# A helical minibinder against a DUF4259 domain

The surface this binder covers, on a bacterial DUF4259 domain-containing protein, is made of helices and their connecting loops. It is rich in aspartate and glutamate, with tyrosine, leucine and methionine side chains among the charges.

Target sequence: MGTWDATIFGNDTSLDIKEEFFERYNQGEDANTIKNDLTSDLYDDDMYDVLFALAHCLWEVGQLDDEFLLEIKEIILNKEDLELAQELGADSEFLEQRAENLEKFLEKISVKNKNLNN

Starting binder, 93 residues: SEEEEELEAEVERIAQRLYDLLPEPVLEELERKHQNFVARLEAAMAATDDPERKERLARFIAFARRMYGIAPNGALNRLMYKLKKFVRAVLQQ

Predicted structure:
């Protein structure tokens, strides 16, 4: 078993999502089309990791809309992902670190990406 | 450019022929992953007497089943993307 990493991109699923998103986006594909294709993993034990990675990618390119942001906010505030992780065996140290990282993540994506505006 | 459009048309034709041969393994893996995940949650639900935990687990299962209803489309689109990438690399050698 690998070591659990509580950072947003500290897992293979999130890194794979980020890699494919930017590969396709940089080739000129529409961000929403890429997002829709990448939600093909939302039926598995890492489904929330997929959502967080997509929210970051869309935020980075200035295309995180308010509807999706609200969905992410509700997941984090209601601890839906942490409850699933607990059901699947995550220990308390991981859950505490993950909760802190998700609070910081939500704060970051709740404002527009400053790098897009200079 | 017209050359880029012709390349992409050829990539599309070849990738489609390969795609027609490959969707079953992709779809079988999606189903296997989905069934394994739901089975883990169902086992957890059967193991608890806590009604609130049962309700949470039921919501996770319902969410996963809803997403699985649309997941094959995305997975097949991703397969097509990867096939086009492979074909393009071969044609540009």
């Amino acid at each position: 078993m690998g070591t659990w990493d509580a950072t947003i991109f500290g897992n293979d699923t999130s890194l794979d999502i980020k890699e494919e998103f930017f590969e396709r986006y940089n080739q000129g594909e529409d961000a929403n089309t890429i997002k829709n294709d990448l939600t093909s993993d939302l039926y598995d034990d890492d489904m929330y990791d997929v959502l967080f990675a997509l929210a970051h990618c869309l935020w980075e390119v200035g295309q995180l809309d308010d509807e999706f942001l609200l969905e992410i906010k509700e997941i984090i505030l209601n601890k839906e992902d942490l409850e699933l992780a607990q059901e699947l065996g995550a220990d308390s140290e991981f859950l505490e670190q993950r909760a802190e990282n998700l609070e910081k993540f939500l704060e970051k994506i709740s404002v527009k990406n400053k790098n897009l505006n200079n | 450019s017209e050359e880029e459009e012709e390349l992409e048309a050829e990539v599309e034709r070849i990738a489609q022929r390969l795609y027609d041969l490959l969707p079953e393994p992709v779809l079988e893996e999606l189903e296997r992953k989905h069934q394994n995940f739901v089975a883990r949650l169902e086992a957890a639900m059967a193991a608890t007497d806590d009604p609130e935990r049962k309700e949470r687990l039921a919501r996770f299962i319902a969410f996963a089943r809803r997403m699985y209803g649309i997941a094959p489309n995305g997975a097949l689109n991703r397969l097509m993307y990867k096939l086009k990438k492979f074909v393009r690399a071969v044609l540009q050698q």

All structures and outcomes here are computed, and none is a laboratory measurement. Each candidate adds substitutions to the best binder so far, called the reference, and is compared with it. The substitutions come in groups, so their individual effects can only be inferred.

## F37K, F60V and K82H

Binder Phe37 lies against target Tyr43, Asp44, Asp45, Met47, Leu84 and Leu88. Binder Phe60 contacts target Tyr48, Glu83 and Leu84, while binder Lys82 grazes target Glu20.

The predicted effect is strongly negative, and no reliable complex emerges. Losing both rings probably strips nonpolar cover from the patch around target Leu84.

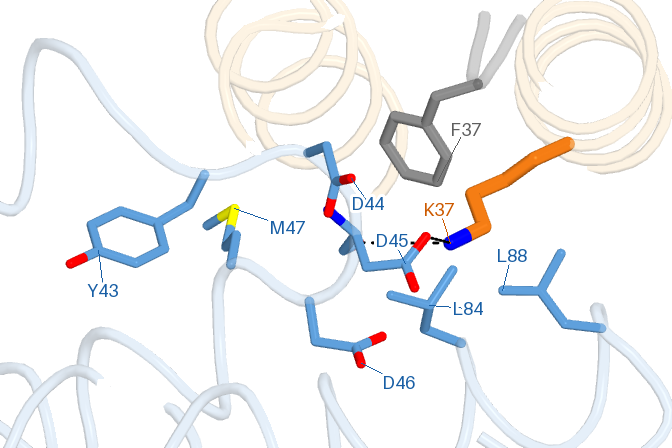
F37K near target Tyr43, Met47, Leu84 and Leu88, with the old side chain gray, the new one orange and target residues blue. These views use one predicted model apiece and draw its polar contacts as dashes; the description keeps to bonds found in a majority of the models.

## P23V and F60M

Binder Pro23, in the first helix, has no lasting target contact. Binder Phe60, in the second, rests on target Tyr48, Glu83 and Leu84.

This candidate is expected to be a stronger binder and becomes the reference. Met60 keeps target Tyr48 and Leu84, and binder Arg53 and Arg59 gain salt bridges to target Glu83 and Glu80. Flexible methionine may let the helix settle better, or Val23 may help indirectly by replacing a helix-distorting proline.

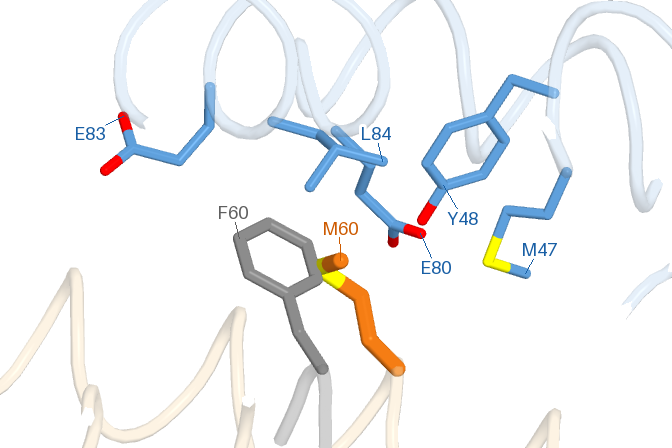
F60M beside target Tyr48, Glu83 and Leu84.

## R56Q and R78V

Binder Arg56 forms a salt bridge with target Glu83. Binder Arg78 bridges target Glu20 and Asp41, hydrogen-bonds to Ser40 and leans on Asp37 and Leu38.

The candidate scores below the reference. Gln56 still touches target Glu83, and Val78 touches target Asp37 and Asp41, but neutral side chains cannot form salt bridges, which likely explains the loss.

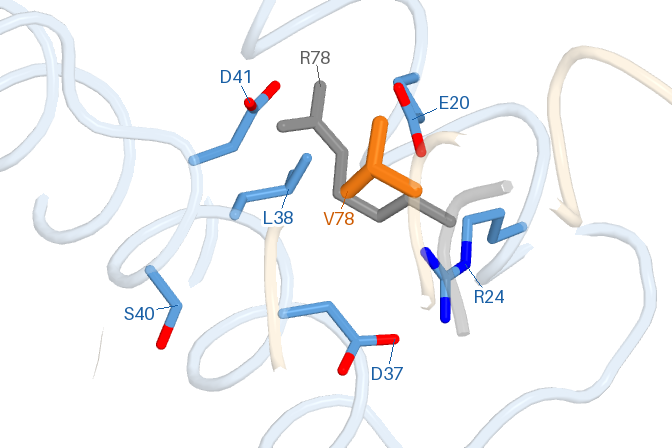
R78V among target Glu20, Asp37, Ser40 and Asp41.

## L30I and F37E

Binder Leu30 and Phe37 both contact target Tyr43, and the ring also reaches target Asp44 and Met47.

The pair is predicted to be very damaging. Ile30 loses steady contact, and Glu37 only brushes target Met47 and Leu84. A carboxylate is probably a poor fit for a nonpolar patch bordered by aspartates.

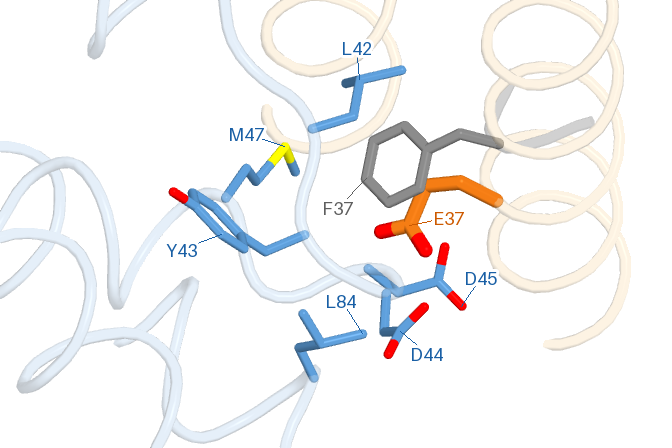
F37E near target Tyr43, Asp44, Met47 and Leu84.

## K33R and R59G

Binder Lys33 only skims target Tyr43 and Asp44, whereas binder Arg59 pairs with target Glu80.

A weaker binder is expected. Arg33 gains a salt bridge to target Asp44, but Gly59 gives up the one to target Glu80. Glycine may also loosen the second helix, whose backbone hydrogen bonds to target Tyr43 disappear.

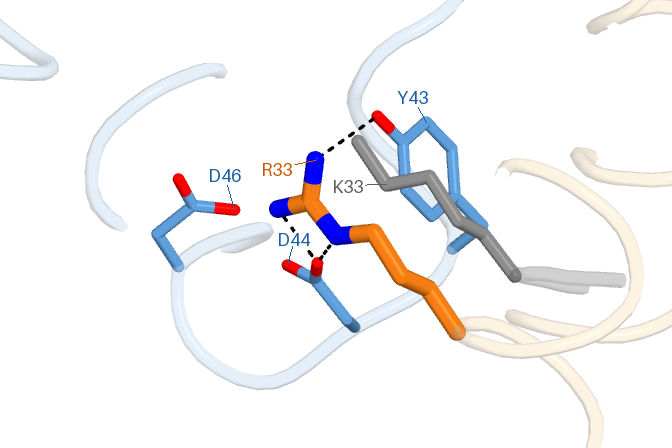
K33R beside target Tyr43 and Asp44.

## R66M, A71Q and N77D

Binder Arg66 bridges to target Glu71, binder Ala71 sits against target Tyr43, and binder Asn77 hydrogen-bonds to target Asp37.

The candidate scores far below the reference and yields no dependable pose. Plausible causes are the missing positive charge, crowding near target Tyr43, and a new negative charge facing target Asp37.

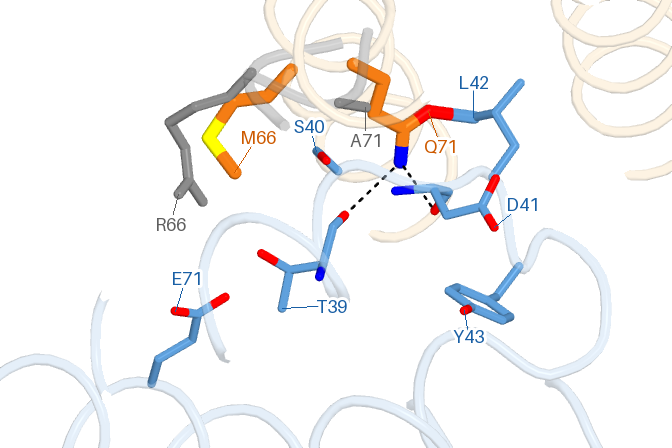
A71Q and R66M with target Ser40, Tyr43 and Glu71.

## R56I and Y81M

Binder Arg56 pairs with target Glu83. Binder Tyr81 hydrogen-bonds to target Glu23 and lies along Arg24.

The predicted effect is large and negative. Ile56 touches target Glu80 and Glu83, and Met81 still meets target Arg24, but both polar bonds vanish, as does binder Arg59's salt bridge. Nonpolar contact seems a poor replacement beside these carboxylates.

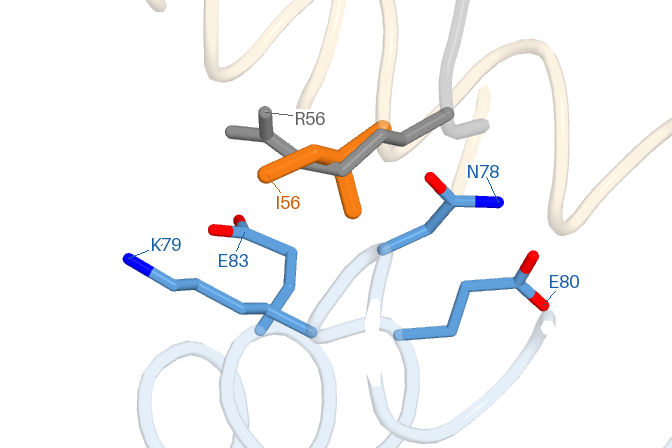
R56I beside target Glu80 and Glu83.

## R53Q and R56Q

Binder Arg53 forms salt bridges with target Glu83 and Glu87, and binder Arg56 shares target Glu83.

This candidate is expected to be a much weaker binder. Gln53 hydrogen-bonds to the same glutamates, and Gln56 to the backbone of target Asn78. Since polar contact survives, charge itself appears to matter here.

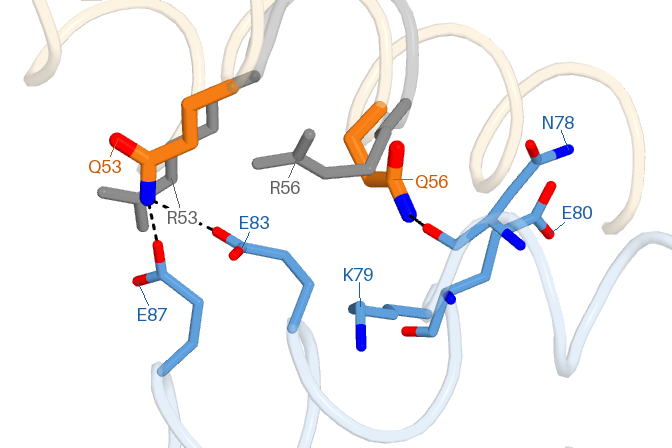
R56Q and R53Q with target Asn78, Glu83 and Glu87.

## Y68L and R78W

Binder Tyr68 holds target Tyr43 through packing and a backbone hydrogen bond. Binder Arg78 links target Glu20, Ser40 and Asp41.

These substitutions are predicted to be severely damaging, leaving the binder's placement uncertain. Tryptophan cannot reproduce arginine's charge pairing, and leucine may cover target Tyr43 less well than a ring.

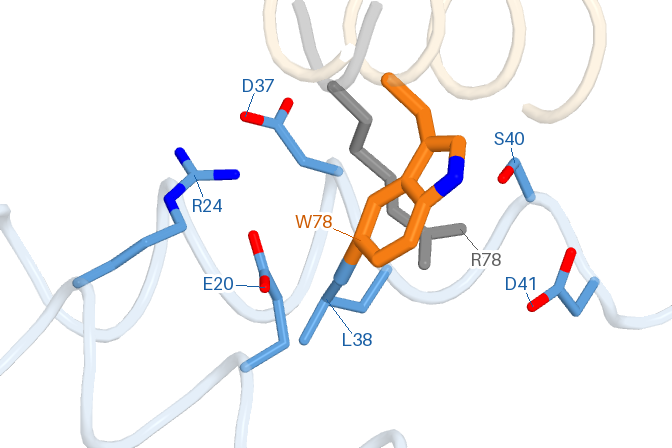
R78W among target Glu20, Arg24, Ser40 and Asp41.

## F37Y, A75G and Y81F

Binder Phe37 contacts target Tyr43, Asp44 and Met47. Binder Ala75 grazes target Asp37 and Ser40, and binder Tyr81 hydrogen-bonds to target Glu23.

The predicted effect is negative. Tyr37 trades target Tyr43 and Asp44 for Leu84, Gly75 remains peripheral, and Phe81 contacts target Glu20, Glu23 and Arg24 without a hydrogen bond. A hydroxyl may be useful at binder position 81 yet unwelcome at 37.

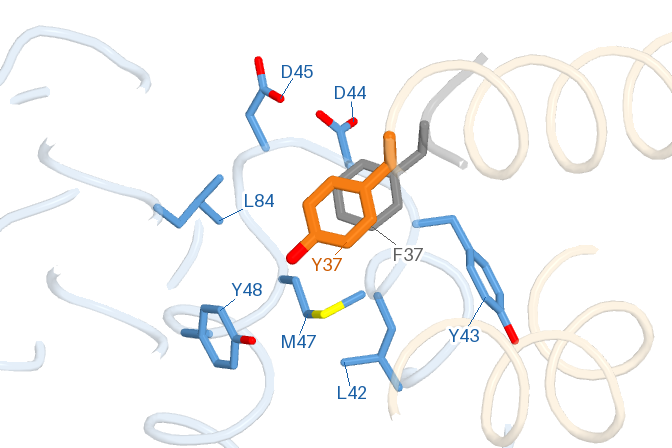
F37Y near target Tyr43, Met47 and Leu84.

## H34Y, M67Y and G69P

Binder His34 rests on target Tyr43. Binder Met67 touches target Leu42 and makes a backbone hydrogen bond to target Tyr43, while binder Gly69 has no steady partner.

The combination is predicted to be advantageous and is carried forward. Tyr34 stays on target Tyr43. Tyr67 covers target Thr39 and Leu42 and hydrogen-bonds to Glu71, so its ring and hydroxyl both find a use. That may explain the gain, though Pro69, still off the interface, could help by stiffening the backbone.

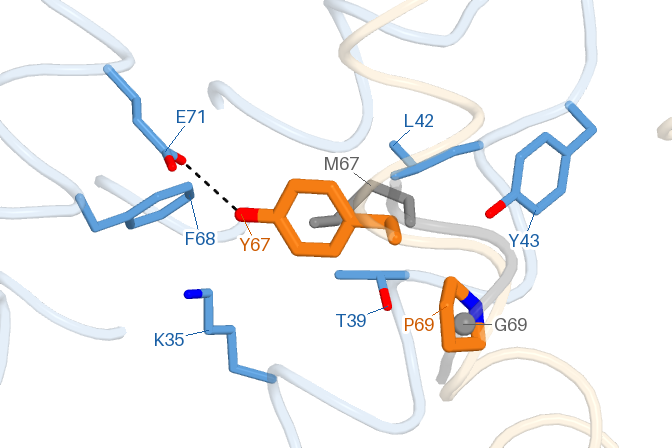
M67Y and G69P with target Thr39, Leu42 and Glu71.

## V26A, E31A and P72V

Binder Val26, Glu31 and Pro72 all lack persistent contact with the target.

The candidate scores above the reference and replaces it. The new residues also stay off the interface, but binder Phe37 and Arg40 gain contact with target Leu84 and Leu88, while Arg40 loses its bridge to target Asp45. The contacts offer no clear explanation, and better helix formation is only a possibility.

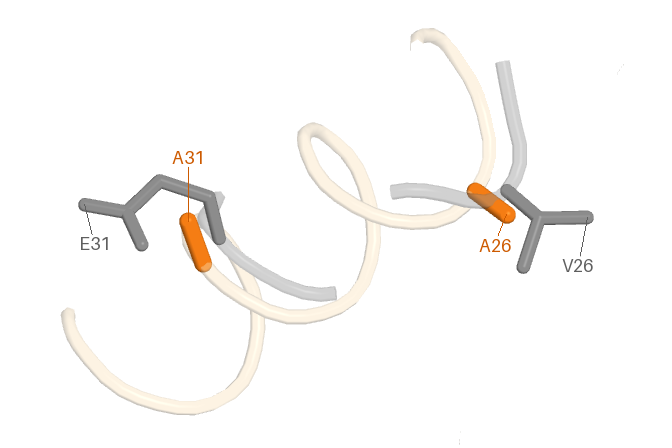
V26A and E31A, with no target residue close enough to be drawn.

## M60K, Y67R and A71R

Binder Met60 nestles among target Tyr48, Glu80, Glu83 and Leu84. Binder Tyr67 contacts target Thr39, Leu42 and Glu71, and binder Ala71 meets target Tyr43.

A far weaker binder is expected, and no trustworthy arrangement is found. Even on an acidic target, positive charges probably cost too much where they displace nonpolar packing.

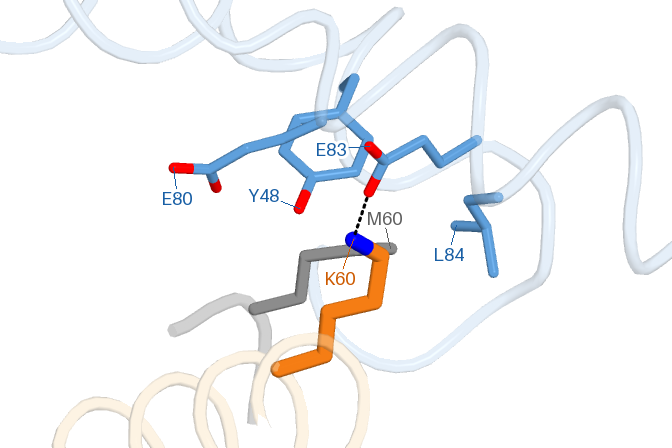
M60K among target Tyr48, Glu80, Glu83 and Leu84.

## I70V, A71I and A75P

Binder Ile70 touches target Asn36, binder Ala71 touches target Tyr43, and binder Ala75 lies at the edge of target Asp37 and Ser40.

The predicted effect is sharply negative. Val70 loses its partner, Ile71 presses on target Thr39, Ser40, Leu42 and Tyr43, and Pro75 meets target Ser40. More contact need not mean a better fit: isoleucine may crowd the site, and proline may distort the helix.

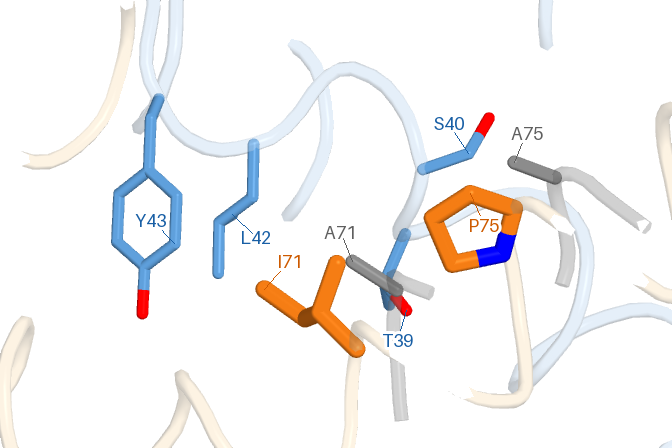
A71I and A75P beside target Thr39, Ser40, Leu42 and Tyr43.

## K33M, R56Y and I70F

Binder Lys33 now bridges to target Asp44. Binder Arg56 bonds to target Glu83 and the backbone of Asn78, and binder Ile70 contacts target Asn36.

This set is predicted to be damaging. Met33 only grazes target Tyr43, Tyr56 lies on target Glu80 and Glu83, and Phe70 keeps target Asn36. The lost salt bridges are the likeliest cause.

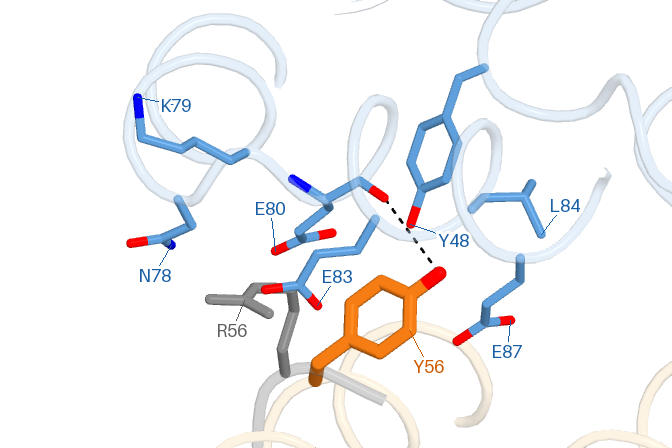
R56Y near target Asn78, Glu80 and Glu83.

## Y68Q and R78M

Binder Tyr68 packs against target Tyr43 and hydrogen-bonds to it through the backbone. Binder Arg78 bridges target Glu20 and Asp41.

The candidate scores far below the reference. Gln68 keeps only the backbone bond, and Met78 touches target Asp37 and Ser40 without pairing with any charge. A long side chain alone apparently cannot replace arginine, and the lost ring may add to the cost.

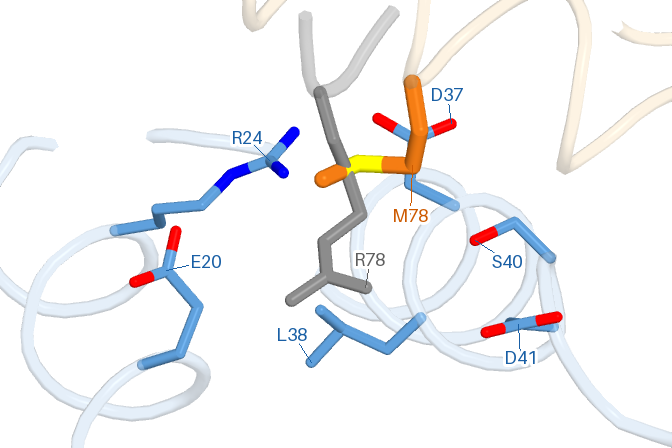
R78M among target Glu20, Asp37, Ser40 and Asp41.

## What this target wants

The best design carries P23V, V26A, E31A, H34Y, F60M, M67Y, G69P and P72V. It is predicted to be a much stronger binder than the start, with a confidently modelled interface.

Final binder: SEEEEELEAEVERIAQRLYDLLVEPALEELARKYQNFVARLEAAMAATDDPERKERLARMIAFARRYYPIAVNGALNRLMYKLKKFVRAVLQQ

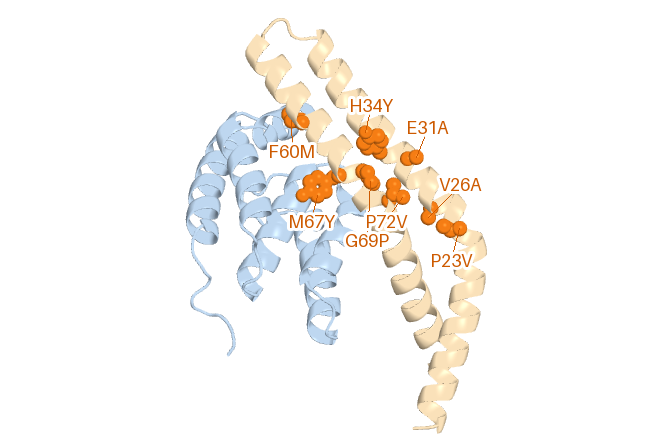
The whole final complex, with the target pale blue, the binder pale orange and side chains that differ from the start as orange spheres.

The predictions favor an uncharged core. Binder Phe37 and Met60 cover the patch formed by target Met47, Tyr48 and Leu84, with binder Phe63 alongside. Binder Tyr34, Tyr68 and a small Ala71 surround target Tyr43, and binder Tyr67 joins packing on target Leu42 with a hydrogen bond to target Glu71.

Around that core, they favor positive side chains facing target carboxylates: Arg53, Arg56 and Arg59 toward Glu80, Glu83 and Glu87, Arg78 toward Glu20 and Asp41, and Lys33 toward Asp44. Binder Tyr81 supplies a hydroxyl to target Glu23.

They disfavor charge at binder positions 37 and 60, bulk at 71, and neutral replacements for those arginines. Each of these patterns comes from grouped substitutions, so none establishes the effect of a single residue.